# Tuning a minibinder against a bacterial glyoxalase superfamily protein

The target is a bacterial Glyoxalase/Bleomycin resistance protein/Dioxygenase superfamily protein.

Target sequence: MITSSLQSIMIYAKDMQKTALFYTKHFNFQSNKEITDGLIELNSESGNIQILIHQAAKSLKTGQANIKLVFSVVDLNAFKQQAFENGLVFGVTHQANGYQFSNTKDPDGNSISISSRRYR

Starting binder sequence: MSEEEREFLKMLSEEELEILLKILQAIAKQTGDPKLKEKAFKLAELVADVLKSQEEKQQEFGSGGSSGSSFFFFYP

Folding the sequences together gives this model.
Amino acid sequence: MITSSLQSIMIYAKDMQKTALFYTKHFNFQSNKEITDGLIELNSESGNIQILIHQAAKSLKTGQANIKLVFSVVDLNAFKQQAFENGLVFGVTHQANGYQFSNTKDPDGNSISISSRRYR
Amino acid sequence: MSEEEREFLKMLSEEELEILLKILQAIAKQTGDPKLKEKAFKLAELVADVLKSQEEKQQEFGSGGSSGSSFFFFYP
Repeated sequence: MITSSLQSIMIYAKDMQKTALFYTKHFNFQSNKEITDGLIELNSESGNIQILIHQAAKSLKTGQANIKLVFSVVDLNAFKQQAFENGLVFGVTHQANGYQFSNTKDPDGNSISISSRRYR
Repeated sequence: MSEEEREFLKMLSEEELEILLKILQAIAKQTGDPKLKEKAFKLAELVADVLKSQEEKQQEFGSGGSSGSSFFFFYP
């Protein structure tokens, strides 16, 4: 059987450096912040999925995907307080069945959650 | 108590809510008072929540199949 794996998520950004900084600052991605072959590469030591940032065309309306990036965290309140001090605001924490989550947006309007679901 | 604050925030425009978030973040960054910082944090959570609910209403075209309404008309 031939198989595949999800390796990368492409984000089209209005401002590539601003979007790269958002993910490196708040979600512990690493980047040399250089544009290579039209992309900024973001790598995470804690995860296997790469974020690739591409320049959005001027006509592209960003943030229109009905897809959400979900980051696993153990302690949402602590994560949210740290993020708030660093300039990122999450909504109130929602209680689900055995886990919590909270929502925000990236600079291009893409939906993001932090969630403890992985640890339930 | 926080439900009353949420209802007030829903009366503000999206632009006004975004400005309020920036003000709350600035207050929290500049203050040395941990009580004021905590209050700014909690209020900012509510403001962000109201902003998301307004955006979700604009983008939502149906609630999914299981709770769909039989009252589905388009007025010309």

All structures and binding outcomes here are computed, not measured.

## 1. Asp49→Gly

Asp49→Gly is predicted to diminish binding relative to the starting design, which remains the reference. Asp49, in the binder's third helix, rests against target Val92, whereas the mutant cannot be reliably placed on the target. Glycine removes the side chain and tends to loosen helices, and either effect could be responsible.

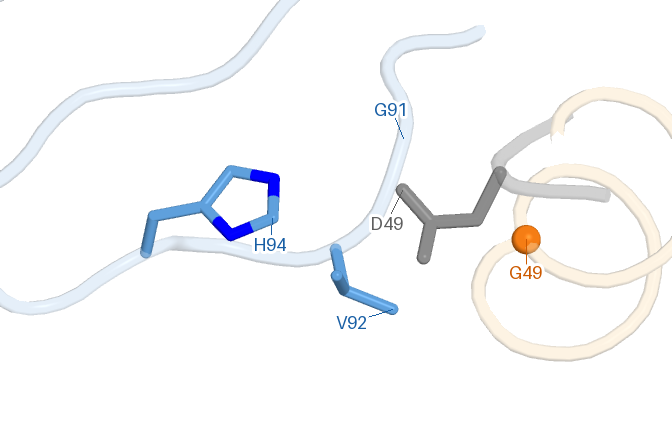
Asp49→Gly beside target Gly91, Val92 and His94, with the old side chain in gray, the new residue in orange and the target's residues in blue. Each close-up shows one of several predicted models, with close polar atoms joined by dashes; the description keeps to bonds found in a majority of the models.

## 2. Gln25→Val + Glu55→Gln + Tyr75→Pro

These changes are expected to enhance affinity, and the mutant becomes the reference. In the second helix, Val25 retains target Phe84 and Gly87 but gives up glutamine's contact with Val89 and its hydrogen bond to the Gly87 backbone. Gln55, in the third helix, loses the salt bridge to target Lys105.

In the binder's tail, Tyr75 has no steady partner, while Pro75 lies against target Ala96, Tyr99 and Phe101 and hydrogen-bonds to Tyr99 through its backbone. Binder Lys29, Ala40 and Ala44 also gain contacts with target Glu85, Phe84 and Val89, respectively. The added packing may outweigh the lost polar bonds, though no single change can be credited.

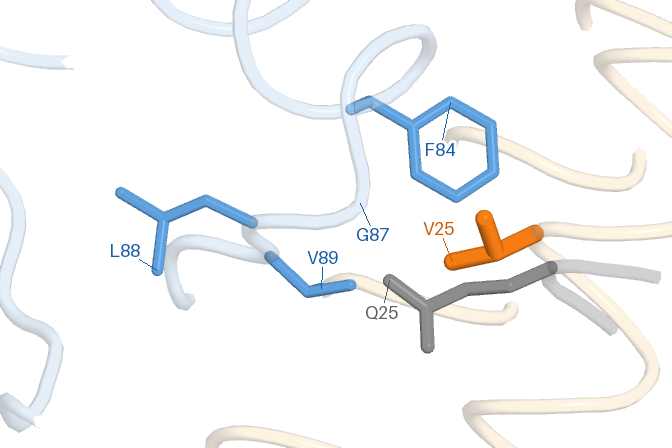
Gln25→Val beside target Phe84, Gly87, Leu88 and Val89.

## 3. Glu5→Ile + Lys52→Met + Phe71→Tyr

This trio is predicted to boost binding greatly and is carried forward. Positions 5 and 71 make no lasting target contact before or after. In the third helix, Lys52 meets only target Asn103, while Met52 extends across Asn103, Thr104 and Lys105. A flexible, uncharged chain can lie along a target lysine without repelling it, making Met52 the likeliest contributor, though it is not tested alone.

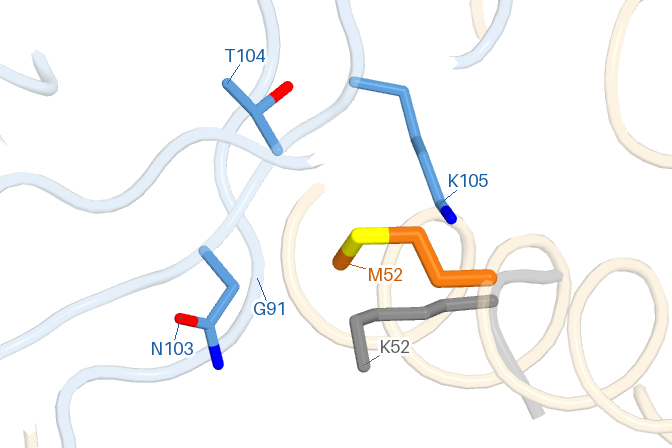
Lys52→Met beside target Gly91, Asn103, Thr104 and Lys105.

## 4. Lys37→Arg + Ala44→Val + Phe74→Leu

The combination is predicted to be neutral, so the reference stands. In the third helix, Arg37 preserves lysine's salt bridge to target Glu85, adding a hydrogen bond to Gln81 and contact with Phe84. Val44 touches target Val89 as well as Phe84, and Leu74 only grazes the target. Binder Lys29 gains contacts with Phe84, but Leu21, Val25 and Ala40 lose theirs with target Val89, Gly87 and Phe84, respectively. Gains and losses appear to cancel.

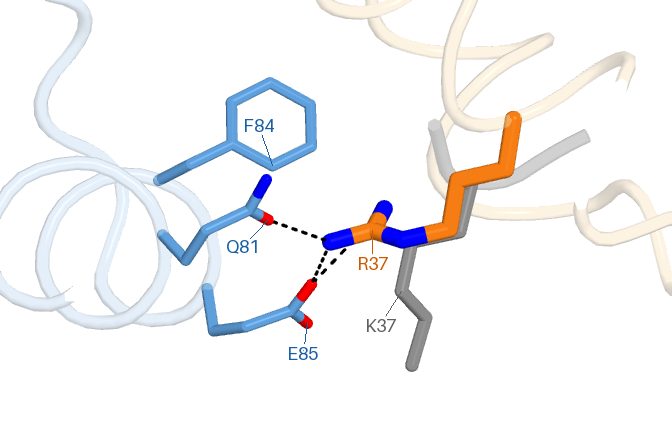
Lys37→Arg beside target Gln81, Phe84 and Glu85.

## 5. Arg6→Glu + Lys37→Asn + Ser69→Arg

By the model, this mutant is about as likely to bind as the reference, and it is set aside. Asn37 trades the salt bridge with target Glu85 for faint contact, Glu6 loses arginine's slight touch on target Val92, and position 69 stays free. The salt bridge therefore seems dispensable, as ion pairs exposed to water often are.

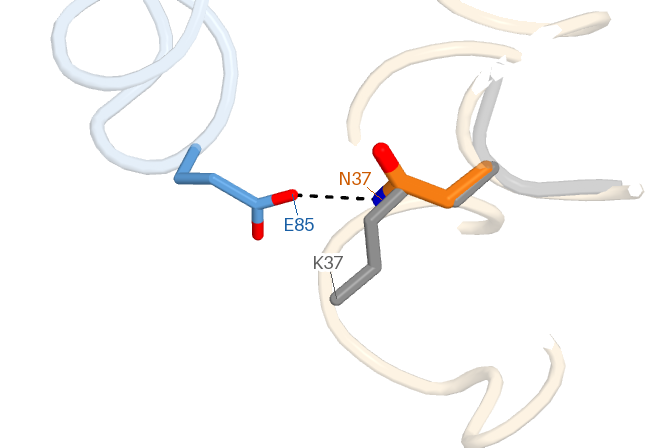
Lys37→Asn beside target Glu85.

## 6. Phe41→Tyr + Glu56→Gln + Tyr71→His

Together these changes are expected to reduce affinity and are dropped. Phe41, in the third helix, lies against target Lys80, Gln81 and Phe84, but Tyr41 loses Lys80. Binder Ala40 and Ala44 also part from target Phe84, and Val25 from Gly87. Position 56 remains marginal and position 71 unengaged. The added hydroxyl may fit poorly at position 41 and disturb the neighboring packing.

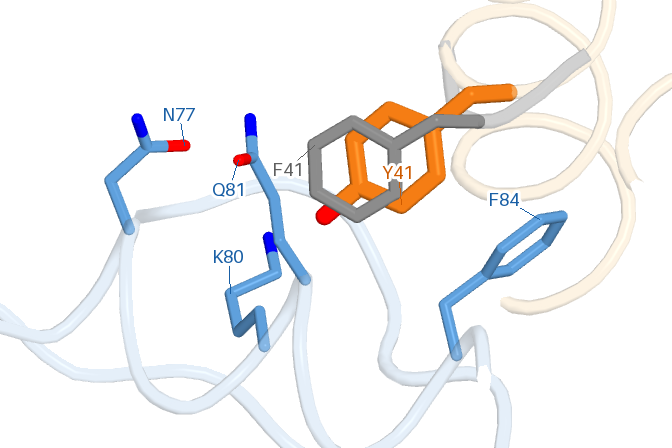
Phe41→Tyr beside target Asn77, Lys80, Gln81 and Phe84.

## 7. Phe74→Tyr

Phe74→Tyr is predicted to be neutral and is not kept. Phe74, in the tail, has no stable contact, and tyrosine merely brushes target Lys68 and Phe101. Here an extra hydroxyl seems to have little to bond with or disrupt.

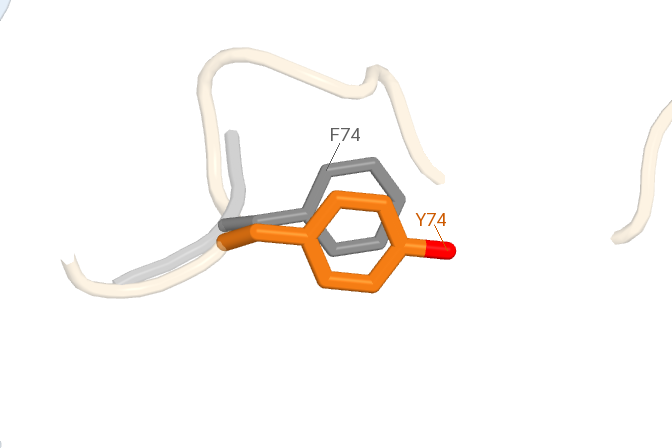
Phe74→Tyr, with no target residue near enough to be drawn.

## 8. Phe41→Trp + Glu45→Thr + Tyr71→Ile

This mutant is less likely to bind, by the model, and the reference holds. Trp41 keeps phenylalanine's partners. One helical turn along, Thr45 still meets target Gly91 and Val92 but loses glutamate's packing and salt bridge with Lys80. Ile71 only skims target Asn66, while binder Val25 and Ala40 lose target Gly87 and Phe84. The missing charge, the bulkier ring or both could explain the decline.

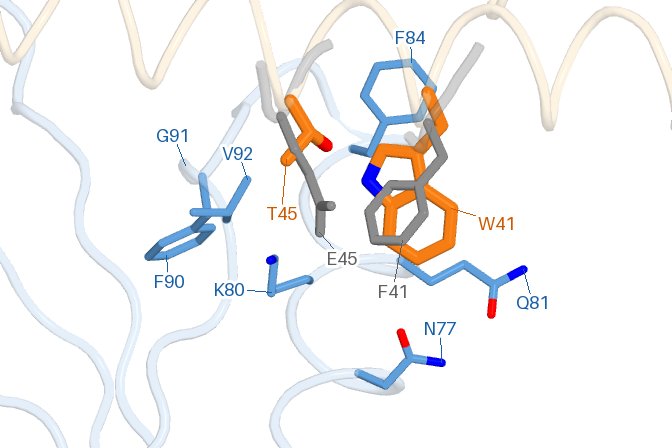
Glu45→Thr + Phe41→Trp among target residues including Lys80, Gln81, Phe84 and Val92.

## 9. Val25→Thr + Met52→Phe + Gln59→Asn

These changes are predicted to be deleterious and are discarded. Thr25 loses target Gly87, Phe52 loses target Asn103, and binder Ala40 leaves target Phe84. New polar links do form: Asn59 bonds to target Gln64, Glu56 pairs with target Lys105, and the Phe72 backbone bonds to target Lys68 and Asn103. They apparently cannot make up for a polar group at 25 or a rigid ring at 52.

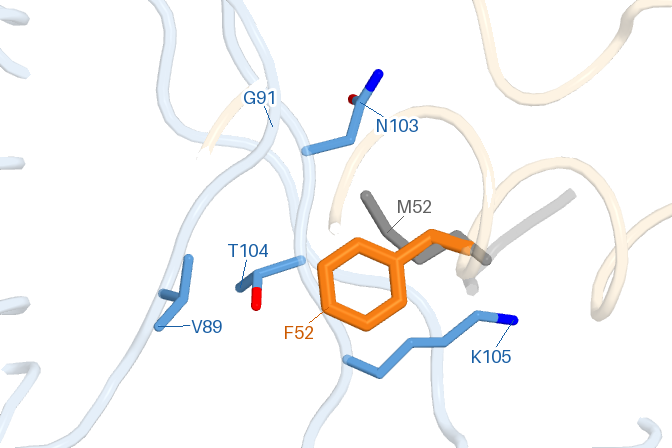
Met52→Phe near target residues including Asn103, Thr104 and Lys105.

## 10. Ala48→Leu + Met52→Asn + Gly68→Gln

This set is predicted to diminish binding, leaving the reference in place. Leu48, in the third helix, extends alanine's contact with target Val89 to Phe90, Gly91 and Thr104, and binder Gln55 gains a hydrogen bond to target Lys105. However, the short, polar Asn52 scarcely reaches methionine's partners. Position 68 stays free. Lost packing at 52 is a plausible cause, although crowding by Leu48 cannot be excluded.

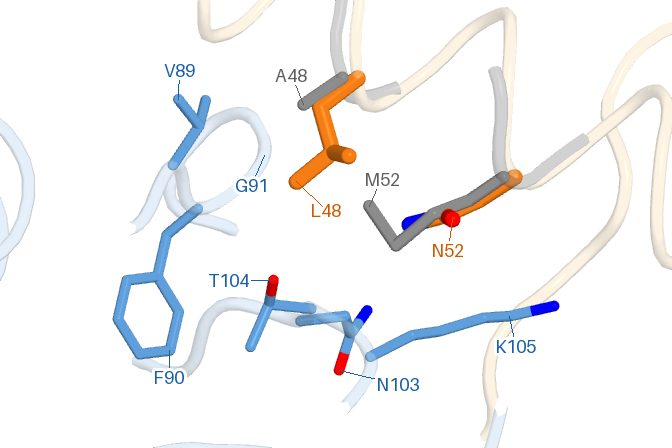
Ala48→Leu + Met52→Asn beside target Val89 to Gly91 and Asn103 to Lys105.

## 11. Ala44→Gly + Glu45→Arg + Phe73→Val

The mutant is expected to reduce affinity sharply and is rejected. In the reference, Ala44 touches target Phe84, Glu45 pairs with target Lys80, and Phe73 has no regular partner. The mutant finds no dependable position on the target, so its contacts cannot be read. Repulsion between Arg45 and Lys80 is a reasonable suspicion, but this mutant alone cannot separate the changes.

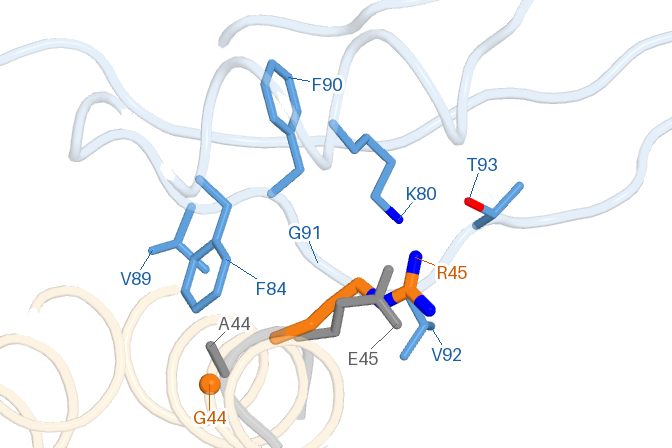
Glu45→Arg + Ala44→Gly, with the mutant overlaid on the reference's pose, near target residues including Lys80, Phe84, Val89 and Val92.

## 12. Ala44→Gly

On its own, Ala44→Gly is predicted to be beneficial, giving a new reference. Alanine's contact with target Phe84 gives way to light touches on Val89 and Phe90. These contacts do not explain the gain. The result does suggest that the previous mutant suffers from Glu45→Arg, Phe73→Val or the combination, and it shows how a useful change can hide among others.

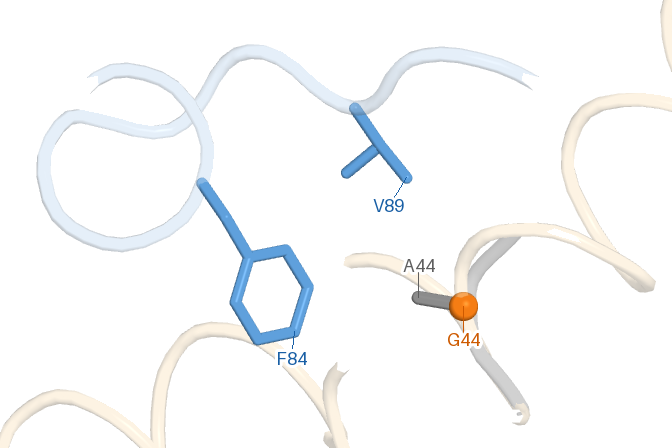
Ala44→Gly beside target Phe84 and Val89.

## 13. Phe8→Leu + Glu38→Lys + Gln59→Ala

Affinity is expected to stay about level with these changes, and none is adopted. Position 8, in the first helix, has no steady contact either way, and Lys38 loses a glancing touch on target Gln81. Ala59 removes glutamine's hydrogen bond from the third helix to the backbone of target Gly63, which suggests that this bond contributes little.

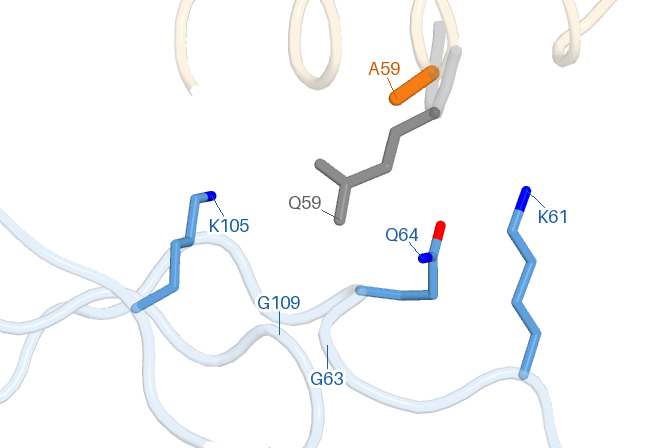
Gln59→Ala near target residues including Lys61, Gly63 and Gln64.

## 14. Leu21→Glu + Tyr71→Asn + Phe74→Glu

The predicted effect is neutral, and the reference is unchanged. Glu21, in the second helix, meets target Val89 as leucine does. In the current reference, Tyr71 makes a backbone hydrogen bond to target Lys68, which Asn71 lacks. Meanwhile Glu74 settles against target Ala96, Tyr99 and Phe101 and hydrogen-bonds to Tyr99. The tail may simply be exchanging one modest attachment for another.

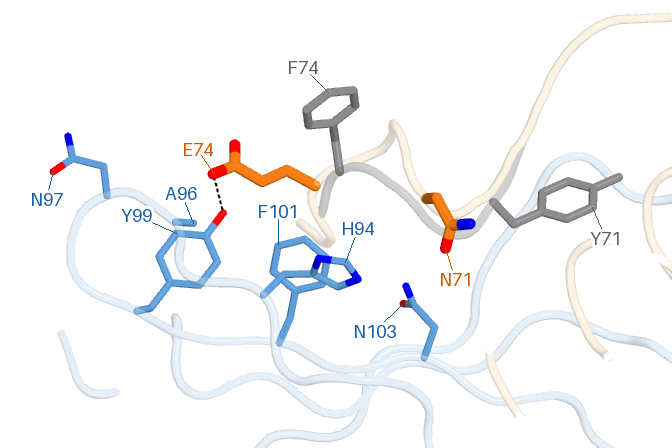
Tyr71→Asn + Phe74→Glu, with the reference overlaid on the mutant's pose, near target residues including Ala96, Tyr99, Phe101 and Asn103.

## 15. Tyr71→Ile

Tyr71→Ile leaves the design about equally likely to bind, by the model, and is not retained. The backbone hydrogen bond to target Lys68 fades to slight contact with Asn66 and Lys68. This tolerance points to positions 41 and 45 as the trouble in mutant 8, although the reference has changed since then.

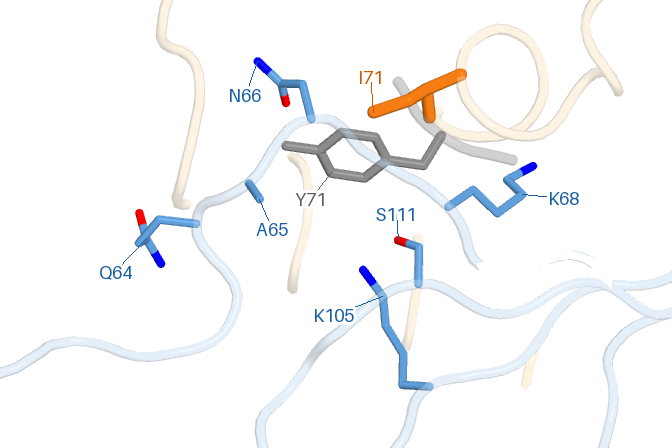
Tyr71→Ile near target residues including Gln64, Asn66 and Lys68.

## 16. Phe41→Val + Met52→Thr + Ser67→Tyr

These changes are predicted to diminish binding severely and go no further. Val41 keeps only target Phe84, Thr52 keeps only target Lys105, and position 67 remains unengaged. The binder shifts, separating its Val25, Ala40 and Glu45 from their packing partners Gly87, Phe84 and Lys80. Binder Lys29 and Gln55 gain hydrogen bonds to target Glu85 and Lys105, but shortening two broadly packed side chains probably costs far more.

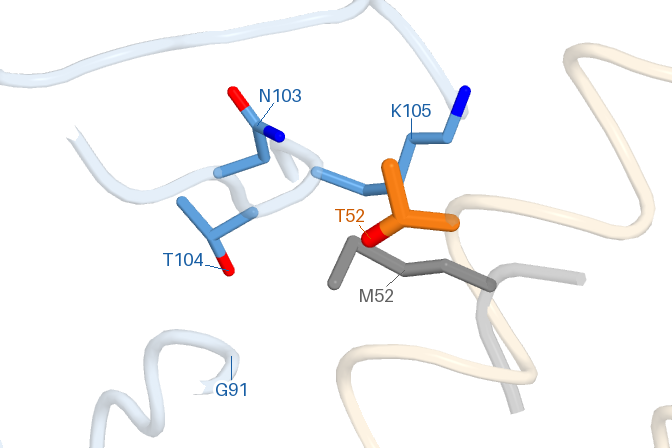
Met52→Thr beside target Gly91, Asn103, Thr104 and Lys105.

## 17. Ser2→Asp + Gln59→Ala + Phe72→Ser

No clear change in affinity is expected, so the reference stays. Position 2 does not engage the target, and Ala59 again gives up the bond to target Gly63. In the tail, Ser72 sits against target His94, which phenylalanine only grazes. These effects are presumably small or offsetting.

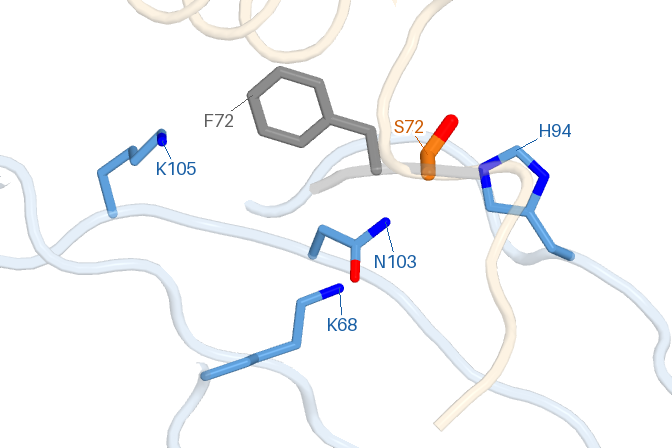
Phe72→Ser beside target Lys68, His94, Asn103 and Lys105.

## 18. Gln59→Ala + Phe72→Ser + Phe74→Tyr

This combination is predicted to be neutral and does not replace the reference. Ala59 exchanges the bond to target Gly63 for faint contact with Lys61 and Gln64. Ser72 and Tyr74 only brush the target around Lys68 and Phe101, consistent with a loosely held tail that accepts varied side chains.

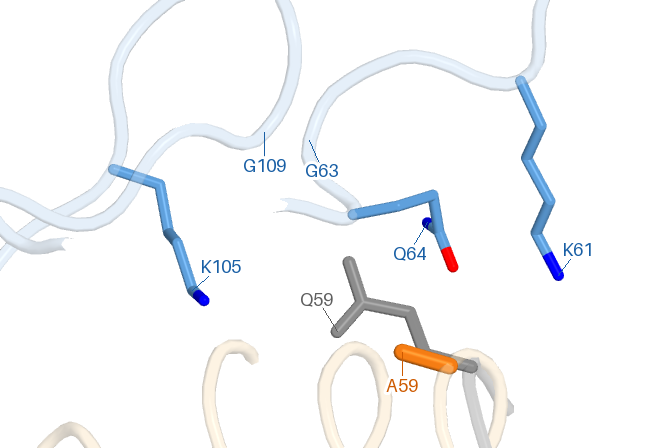
Gln59→Ala with target Lys61, Gly63, Gln64, Lys105 and Gly109.

## The resulting design

The best design is mutant 12, which carries Glu5→Ile + Gln25→Val + Ala44→Gly + Lys52→Met + Glu55→Gln + Phe71→Tyr + Tyr75→Pro. By the model, it is far more likely to bind than the starting design, and its interface is predicted with confidence.

Final binder sequence: MSEEIREFLKMLSEEELEILLKILVAIAKQTGDPKLKEKAFKLGELVADVLMSQQEKQQEFGSGGSSGSSYFFFPP

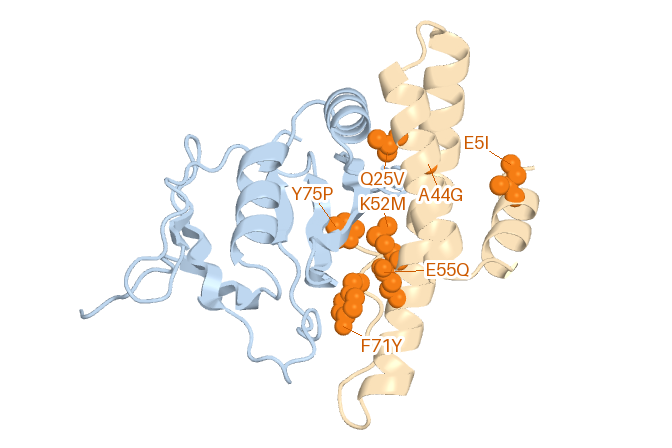
The whole final complex, with the target in pale blue, the binder in pale orange and the side chains that differ from the start as orange spheres.

## What this target wants from a binder

The predictions favor compact, nonpolar packing around target Phe84, Gly87 and Val89, supplied by binder Val25, Ala28, Ala40 and Ala48, with Phe41 spanning target Lys80, Gln81 and Phe84. Glycine is preferred to alanine at 44, the only gain traced to a single change.

Further along the third helix, they favor Glu45 opposite target Lys80, Asp49 against target Val92 and bonded to its backbone, and a long, flexible, uncharged Met52 across target Asn103 to Lys105. In the tail, Pro75 supplies packing on target Tyr99 and Phe101. Binder positions 21, 37, 59, 71, 72 and 74 appear tolerant, and extra hydrogen bonds do not reliably improve the predictions.

The predictions argue against glycine at 49. With less certainty, since these changes always come with others, they also disfavor removing or reversing the negative charge at 45, replacing Phe41 with a smaller, larger or more polar side chain, and placing a short polar residue or an aromatic ring at 52.